# Editing a nanobody against CutA

The target was the bacterial divalent-cation tolerance protein CutA.

Target sequence: MKNNVKSDGDEKNALVAFSTTGNIDDARKIARELINRRLVACVNIIPQIESVYSWENEVCHDNEVLLVFKTTREHTDTLKKIVPEIHPYEVPELIFLPVVDGAPAYLQWVCKVTEK

Starting nanobody, numbered sequentially along the chain: QVQLVESGGGLVQAGGSLRLSCAASGRIDSSYSMGWFRQAPGKEREIVGAIAGYSGRTYYADSVRGRVTISRDYAQNTVYLQMNSLKPEDTAVYYCAAYKVPPKSPKFDEDSYVYWGQGTQVTVSS

Predicted complex (target, then binder):
């Protein structure tokens, strides 16, 4: 019988990550690619956001699509490589936030589906 | 002010090779996409290829794919165009061009180039 070793921090290894695209078709393509590679468990796609930012000393406004990834710390280095490669932007957003707590079954699912 | 100065043009026989250089001055750094364009007499200026500022990804026009290589030396603030297997059809004035890449822009946008060099003549004899 194998030990079902719950590694310290399996559930605490979960991360939320953000990215944005200029249209929903690009968001869907990125989501499918990352799920197929098992680099994320889930991608929430928010089809309409406004982005306000500074560029060349002016305030700019864009309509964008927000992607919210559910992933784990194990995949951060790979995501930092793959997302810029498949993303349409030259400098895509990819930031990670730690999940400090959550429903145990959900966090376990996130870790399970992103296992190799 | 941003200045771009091309060099390395000249006369070369068909089948030969030539390396063009573009020295950049001013505020051009790794956030700039650098490109090479050419214009033959009586023709529209066309892209030859480009190198992205942040990612370093390269793009080449179909007419030159496999025969040219763009490289960039950040320490010398210089971009190079290596051209091999030159043909008489490659005869043109070659221009170096640059633009600062907005973070949310496409990886390549040939219509965004705003800084231009004076050009260098390349003549390929048959």
């Amino acid at each position: 019988m194998k030990n079902n070793v719950k590694s310290d921090g399996d559930e605490k290894n979960a991360l939320v990550a953000f990215s944005t695209t200029g249209n929903i078709d690009d968001a869907r393509k990125i989501a499918r690619e990352l799920i197929n590679r098992r680099l994320v468990a889930c991608v929430n796609i928010i089809p309409q956001i406004e982005s306000v930012y500074s560029w060349e000393n002016e305030v700019c406004h864009d309509n964008e699509v927000l992607l919210v990834f559910k992933t784990t710390r194990e995949h951060t280095d790979t995501l930092k490589k793959i997302v810029p490669e498949i993303h349409p932007y030259e400098v895509p957003e990819l930031i990670f936030l730690p999940v400090v707590d959550g429903a145990p079954a959900y966090l376990q699912w996130v870790c399970k589906v992103t296992e190799k | 002010q941003v200045q771009l100065v091309e060099s390395g043009g000249g006369l070369v026989q068909a089948g030969g090779s030539l390396r063009l250089s573009c020295a950049a001055s001013g505020r051009i750094d790794s956030s700039y996409s650098m490109g090479w364009f050419r214009q033959a007499p009586g023709k529209e200026r066309e892209i030859v290829g480009a190198i992205a500022g942040y990612s370093g990804r390269t793009y080449y026009a179909d007419s030159v794919r496999g025969r040219v290589t763009i490289s960039r030396d950040y320490a010398q603030n210089t971009v190079y165009l290596q051209m091999n297997s030159l043909k008489p059809e490659d005869t043109a004035v070659y221009y170096c061009a640059a633009y600062k890449v907005p973070p949310k822009s496409p990886k390549f946008d040939e219509d965004s180039y705003v800084y231009w060099g004076q050009g260098t003549q390349v003549t390929v004899s048959s």

Every structure and binding effect described here was computed by a prediction model, not measured.

## Round 1: K104Y/S105H

The starting design, which served as the first reference, had no reliable pose, so its CDR3 residues K104 and S105 had no assignable contacts. With tyrosine and histidine in their place, the design was inferior by the score and was dropped. It also lacked a reliable pose, leaving no contacts to explain the result.

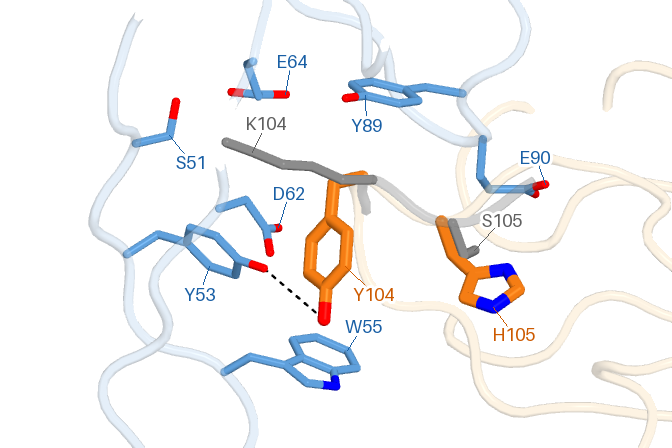
K104Y/S105H near target Y53, D62, E64, Y89 and E90, with old side chains gray, new ones orange and target residues blue. Only one of the repeated predictions is pictured each time, with dashes for its possible hydrogen bonds; only those that persist from model to model count as bonds in the text.

## Round 2: P106Y

P106 in CDR3, likewise without assignable contacts, became tyrosine. The modelled interface improved, making this the reference. The nanobody now had a defined pose, with Y106 against target P88 and Y89. A larger nonpolar surface, or release from proline's backbone constraint, may have helped the loop settle.

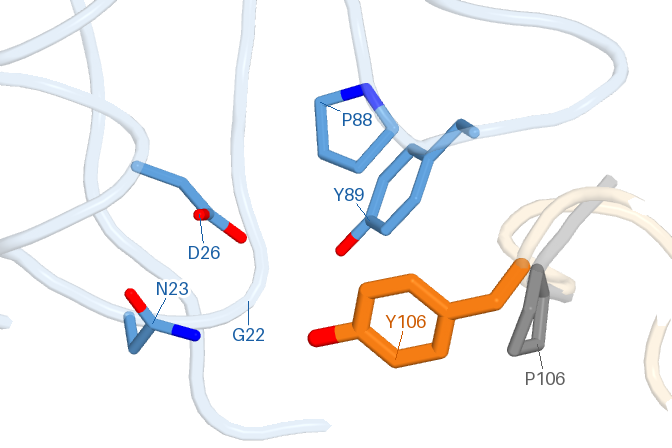
P106Y beside target N23, P88 and Y89.

## Round 3: S55N

S55 in CDR2, which grazed target E90, was changed to asparagine. The score was essentially unchanged, and serine stayed. N55 found no consistent partner, suggesting that the original contact contributed little.

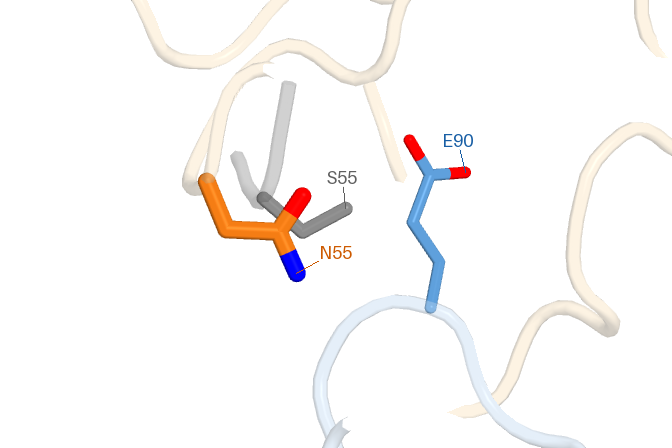
S55N near target E90.

## Round 4: P103W

Tryptophan replaced P103, a CDR3 residue resting on target Y53 and W55. The variant was expected to be a much weaker binder and was discarded. It could not be placed reliably on CutA. Perhaps the indole was too bulky for this aromatic patch, or the loop needed proline's rigidity here.

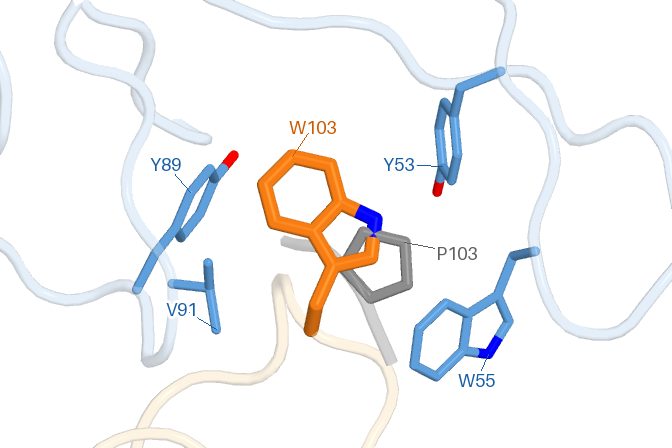
P103W with target Y53, W55, Y89 and V91.

## Round 5: Y54F/S55L

In CDR2, Y54 lay against target V91 and S55 brushed target E90. When they became phenylalanine and leucine, the modelled interface deteriorated, so the reference stood. The pose became uncertain. Losing two hydroxyls near an acidic residue may have been unfavorable, but neither edit was tested alone.

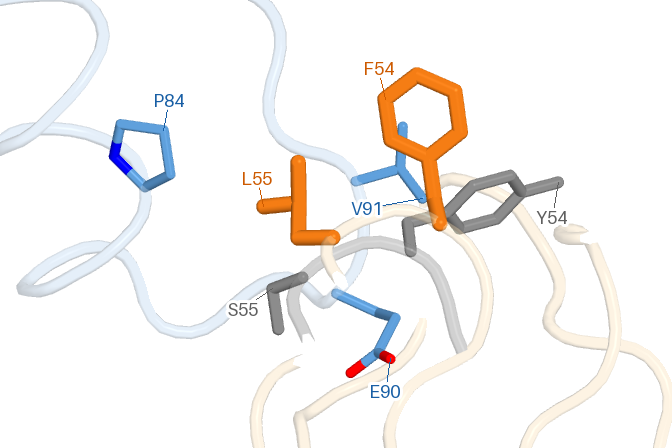
Y54F/S55L near target P84, E90 and V91.

## Round 6: G53T/P103E

Threonine replaced G53 of CDR2, in marginal contact with target E90, while glutamate replaced P103 on target Y53 and W55. The pair was far inferior by the score and was set aside. No dependable pose remained. A second setback involving position 103 suggested that its proline mattered, although crowding from T53 could also have contributed.

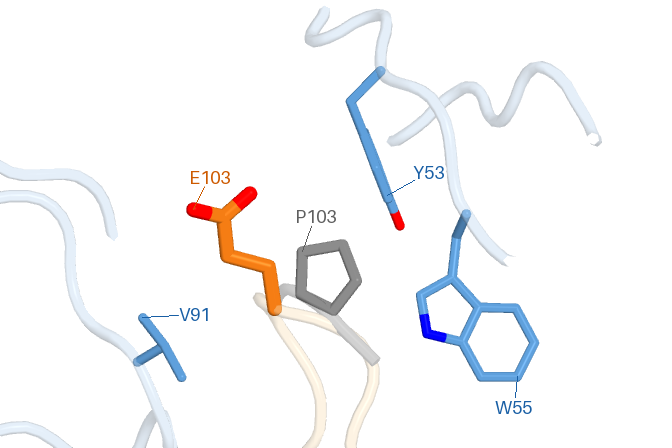
P103E beside target Y53, W55 and V91.

## Round 7: K107Y

K107 in CDR3 hydrogen-bonded to the backbone of target P84, E85 and H87, shared a backbone-to-backbone bond with P88, and lay along P88, Y89 and E90. Exchanging it for tyrosine left predicted binding about the same, and lysine was retained.

Y107 preserved the packing but lost those bonds. Meanwhile, binder A52 gained packing against target E90, and the backbone of binder Y54 bonded to that glutamate, possibly offsetting the loss.

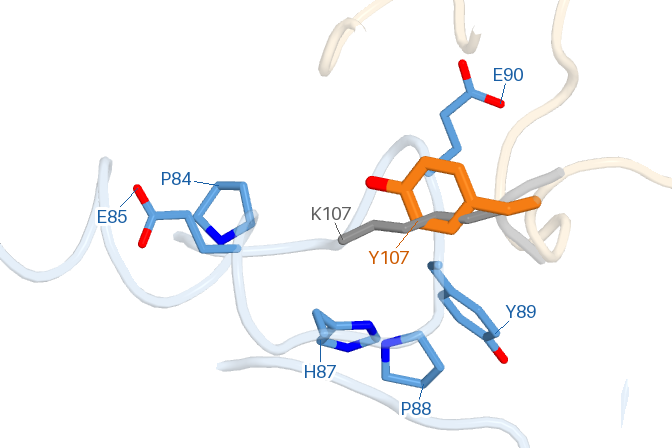
K107Y among target P84, E85, H87, P88, Y89 and E90.

## Round 8: P102R

P102 in CDR3, which leaned on target W55, became arginine. This design was expected to be a stronger binder and became the reference.

R102 kept that contact, adding a hydrogen bond to target Y53 and a salt bridge to target D62. The backbone of binder V101 also bonded to target W55. Either the new polar contacts or the exchange of proline for a longer, flexible residue could have accounted for the gain.

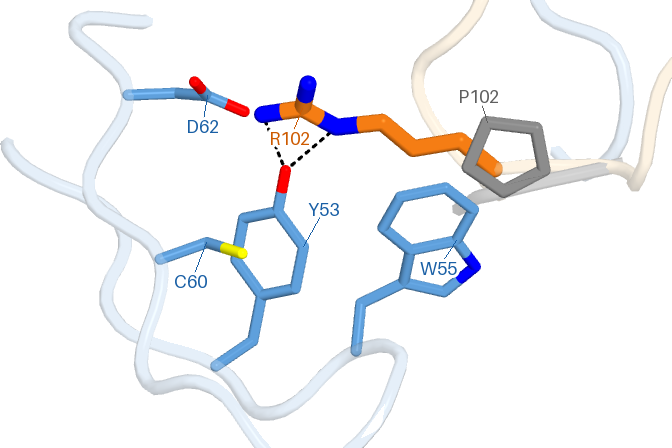
P102R with target Y53, W55 and D62.

## Round 9: R102Q

Glutamine then replaced R102, which engaged target Y53, W55 and D62. The modelled interface held roughly level, and arginine remained in the reference. Q102 still touched W55, but the salt bridge, the Y53 bond and binder V101's backbone bond disappeared. The earlier gain therefore probably owed more to replacing proline than to those bonds.

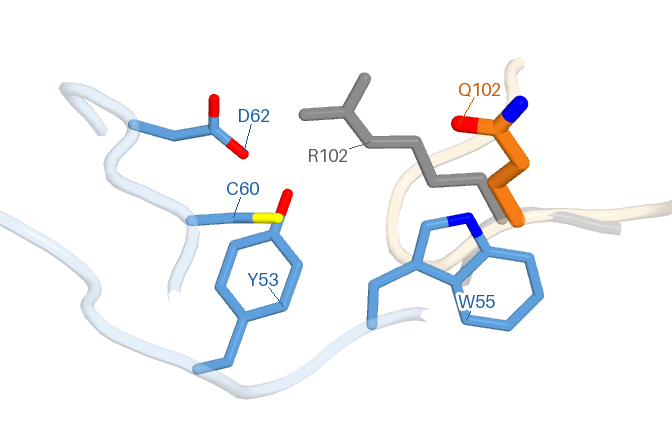
R102Q with target Y53, W55 and D62.

## Round 10: Y99H/Y106L

In CDR3, Y99 both hydrogen-bonded to and rested against target E90, while Y106 covered target P88 and Y89 and by now bonded to target N23. With histidine at 99 and leucine at 106, the design was superior by the score, and both edits were carried forward.

H99 kept the E90 bond, L106 kept the packing, and binder S105 gained packing on target E90. Binder Y54 and V101 lost contacts with target V91 and E90 respectively, and R102 lost its bond to target Y53. Smaller side chains may have let the loop seat better.

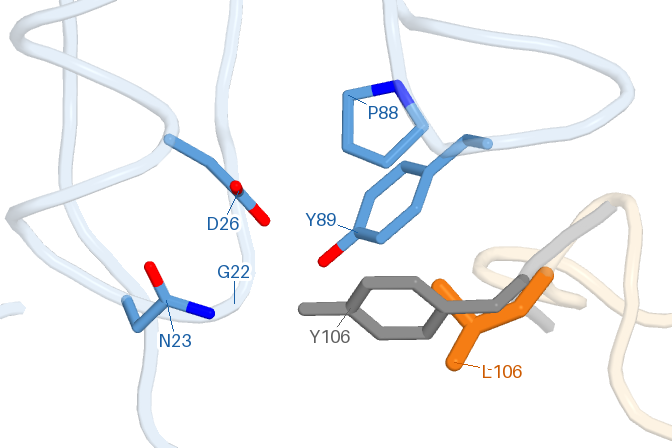
Y106L near target N23, P88 and Y89.

## Round 11: L106Y

L106, lying on target P88 and Y89, was returned to tyrosine. Predicted binding hardly moved, so leucine stayed. Y106 packed only against Y89, and target E90 gained packing from binder A52 while losing it from S105 and K107. Because this reversal isolated position 106, it pointed to Y99H as the likelier source of the previous gain.

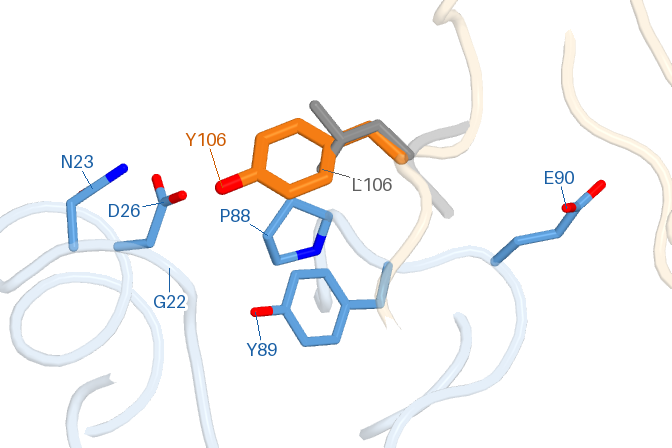
L106Y near target P88, Y89 and E90.

## Round 12: S33T

S33 in CDR1, a hydrogen-bond partner of target E90, became threonine. The two designs were comparable by the score, and serine was kept. T33 preserved the bond and added packing on E90, suggesting that the shared hydroxyl was the useful feature.

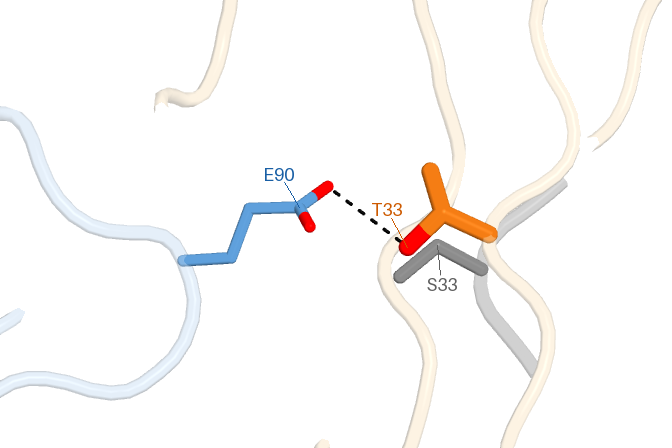
S33T beside target E90.

## Round 13: K104I/S105A

K104 stretched across target Y53, D62, E64 and Y89, forming a salt bridge with E64. S105 touched target E90 and bonded to it backbone to backbone. Substituting isoleucine and alanine improved the modelled interface, giving a new reference.

I104 contacted target D62 and Y89, and A105 retained the backbone bond. Binder R102 gained a hydrogen bond to target Y53 and a salt bridge to D62. A better overall loop fit may have outweighed the lost E64 pairing, though neither edit could be credited separately.

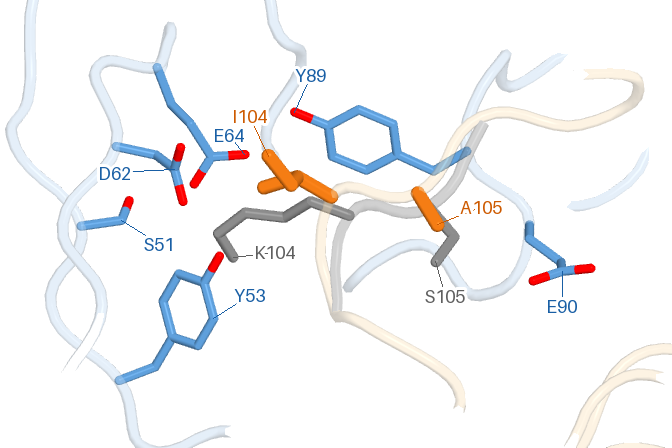
K104I/S105A among target Y53, D62, E64, Y89 and E90.

## Round 14: A105P/K107A

Proline replaced A105, whose backbone bonded to target E90. Alanine replaced K107, which bonded to target P84, E85, H87 and P88 and lay along P88 to E90. The modelled interface deteriorated sharply, and the edits were dropped.

No trustworthy pose emerged. Proline lacks a backbone NH to donate, and alanine is probably too short for the packing that lysine and tyrosine both supplied at 107. Either change could have been responsible.

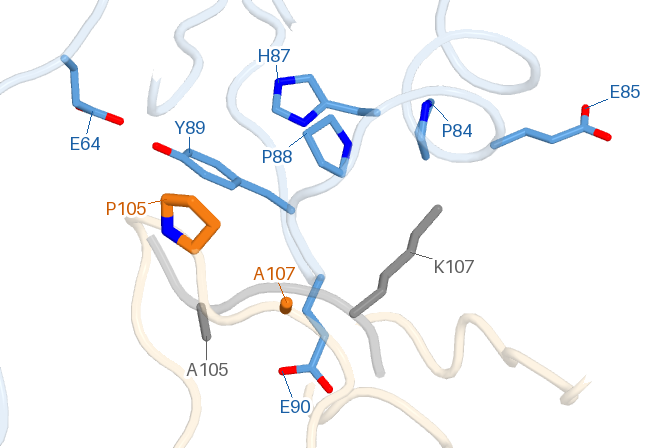
A105P/K107A laid onto the earlier design's pose, near target P84, E85, H87, P88 and E90.

## Round 15: A52H/K100L

A52 in CDR2, just reaching target E90, became histidine, and K100 in CDR3, against target E56, became leucine. The result was expected to be a far weaker binder, leaving the reference unchanged. Its placement was unresolved. Histidine may have crowded E90, or leucine may have suited acidic E56 less well than lysine had.

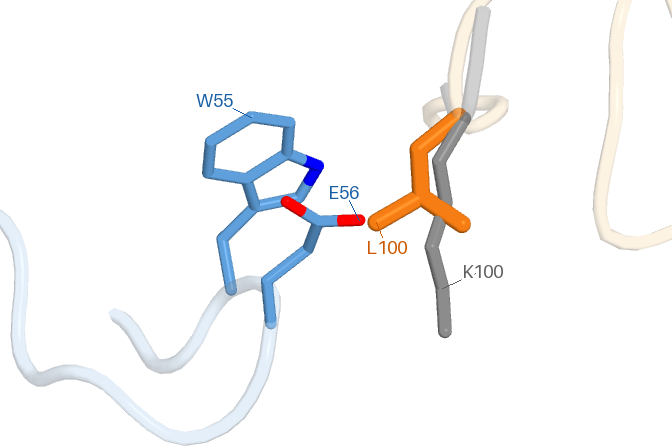
K100L laid onto the earlier design's pose, beside target W55 and E56.

## Round 16: A52P

A52, with its faint contact to target E90, was changed to proline. This variant was superior by the score and became the reference. P52 packed against E90 and binder I104 reached target E64, while binder R57 lost contact with target P84. The compact ring plausibly filled a small gap or steadied CDR2.

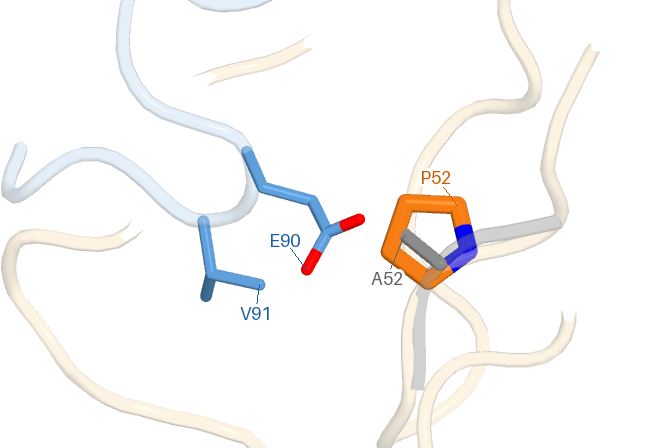
A52P beside target E90 and V91.

## Round 17: R102K/P103Y

Lysine replaced R102, which bonded to target Y53 and rested on Y53 and W55, and tyrosine replaced P103, also on target Y53. By the score, the pair was greatly inferior and was rejected. It had no credible pose. Losing P103 was again a plausible cause, though the effect of R102K was not isolated.

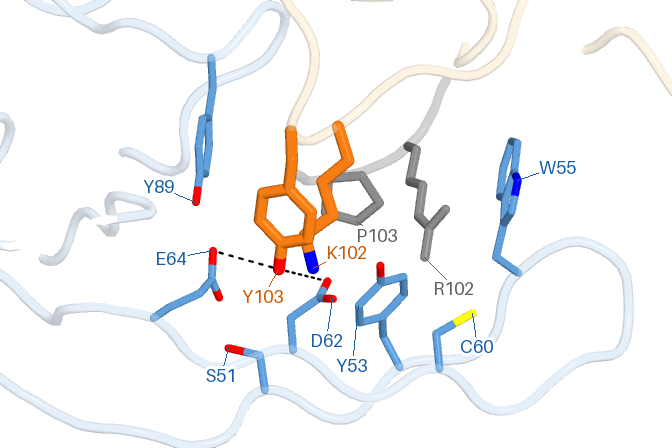
R102K/P103Y near target Y53, W55 and D62.

## The resulting design and what CutA favored

The best design came from round 16 and carried A52P/Y99H/P102R/K104I/S105A/P106L. It had a confidently predicted interface and was expected to be a much stronger binder than the start.

Final sequence: QVQLVESGGGLVQAGGSLRLSCAASGRIDSSYSMGWFRQAPGKEREIVGAIPGYSGRTYYADSVRGRVTISRDYAQNTVYLQMNSLKPEDTAVYYCAAHKVRPIALKFDEDSYVYWGQGTQVTVSS

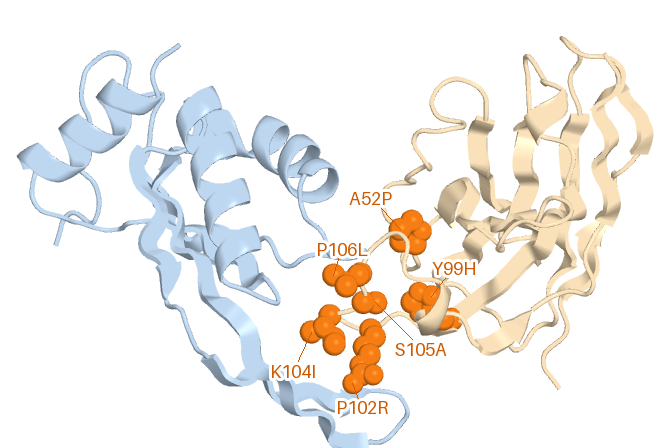
The final complex, with the target pale blue, the binder pale orange and side chains differing from the start as orange spheres.

The predictions favored surrounding target E90 with hydrogen-bonding side chains, here binder S33, Y59 and H99, alongside a compact proline at 52 and a backbone bond from A105.

CDR3 carried most of the remaining interface. Against target Y53 and W55, the models favored a long, flexible residue at binder position 102 (arginine or glutamine), followed by proline at 103. Around target P88 and Y89, they favored substantial packing side chains: isoleucine at 104 (tested with A105), leucine or tyrosine at 106, and lysine or tyrosine at 107. Extra hydrogen bonds and salt bridges did not by themselves ensure stronger predicted binding.

The predictions argued against replacing binder P103, since every variant that did so fared far worse. They also disfavored K104Y/S105H, Y54F/S55L, A105P/K107A and A52H/K100L, each judged only as a pair.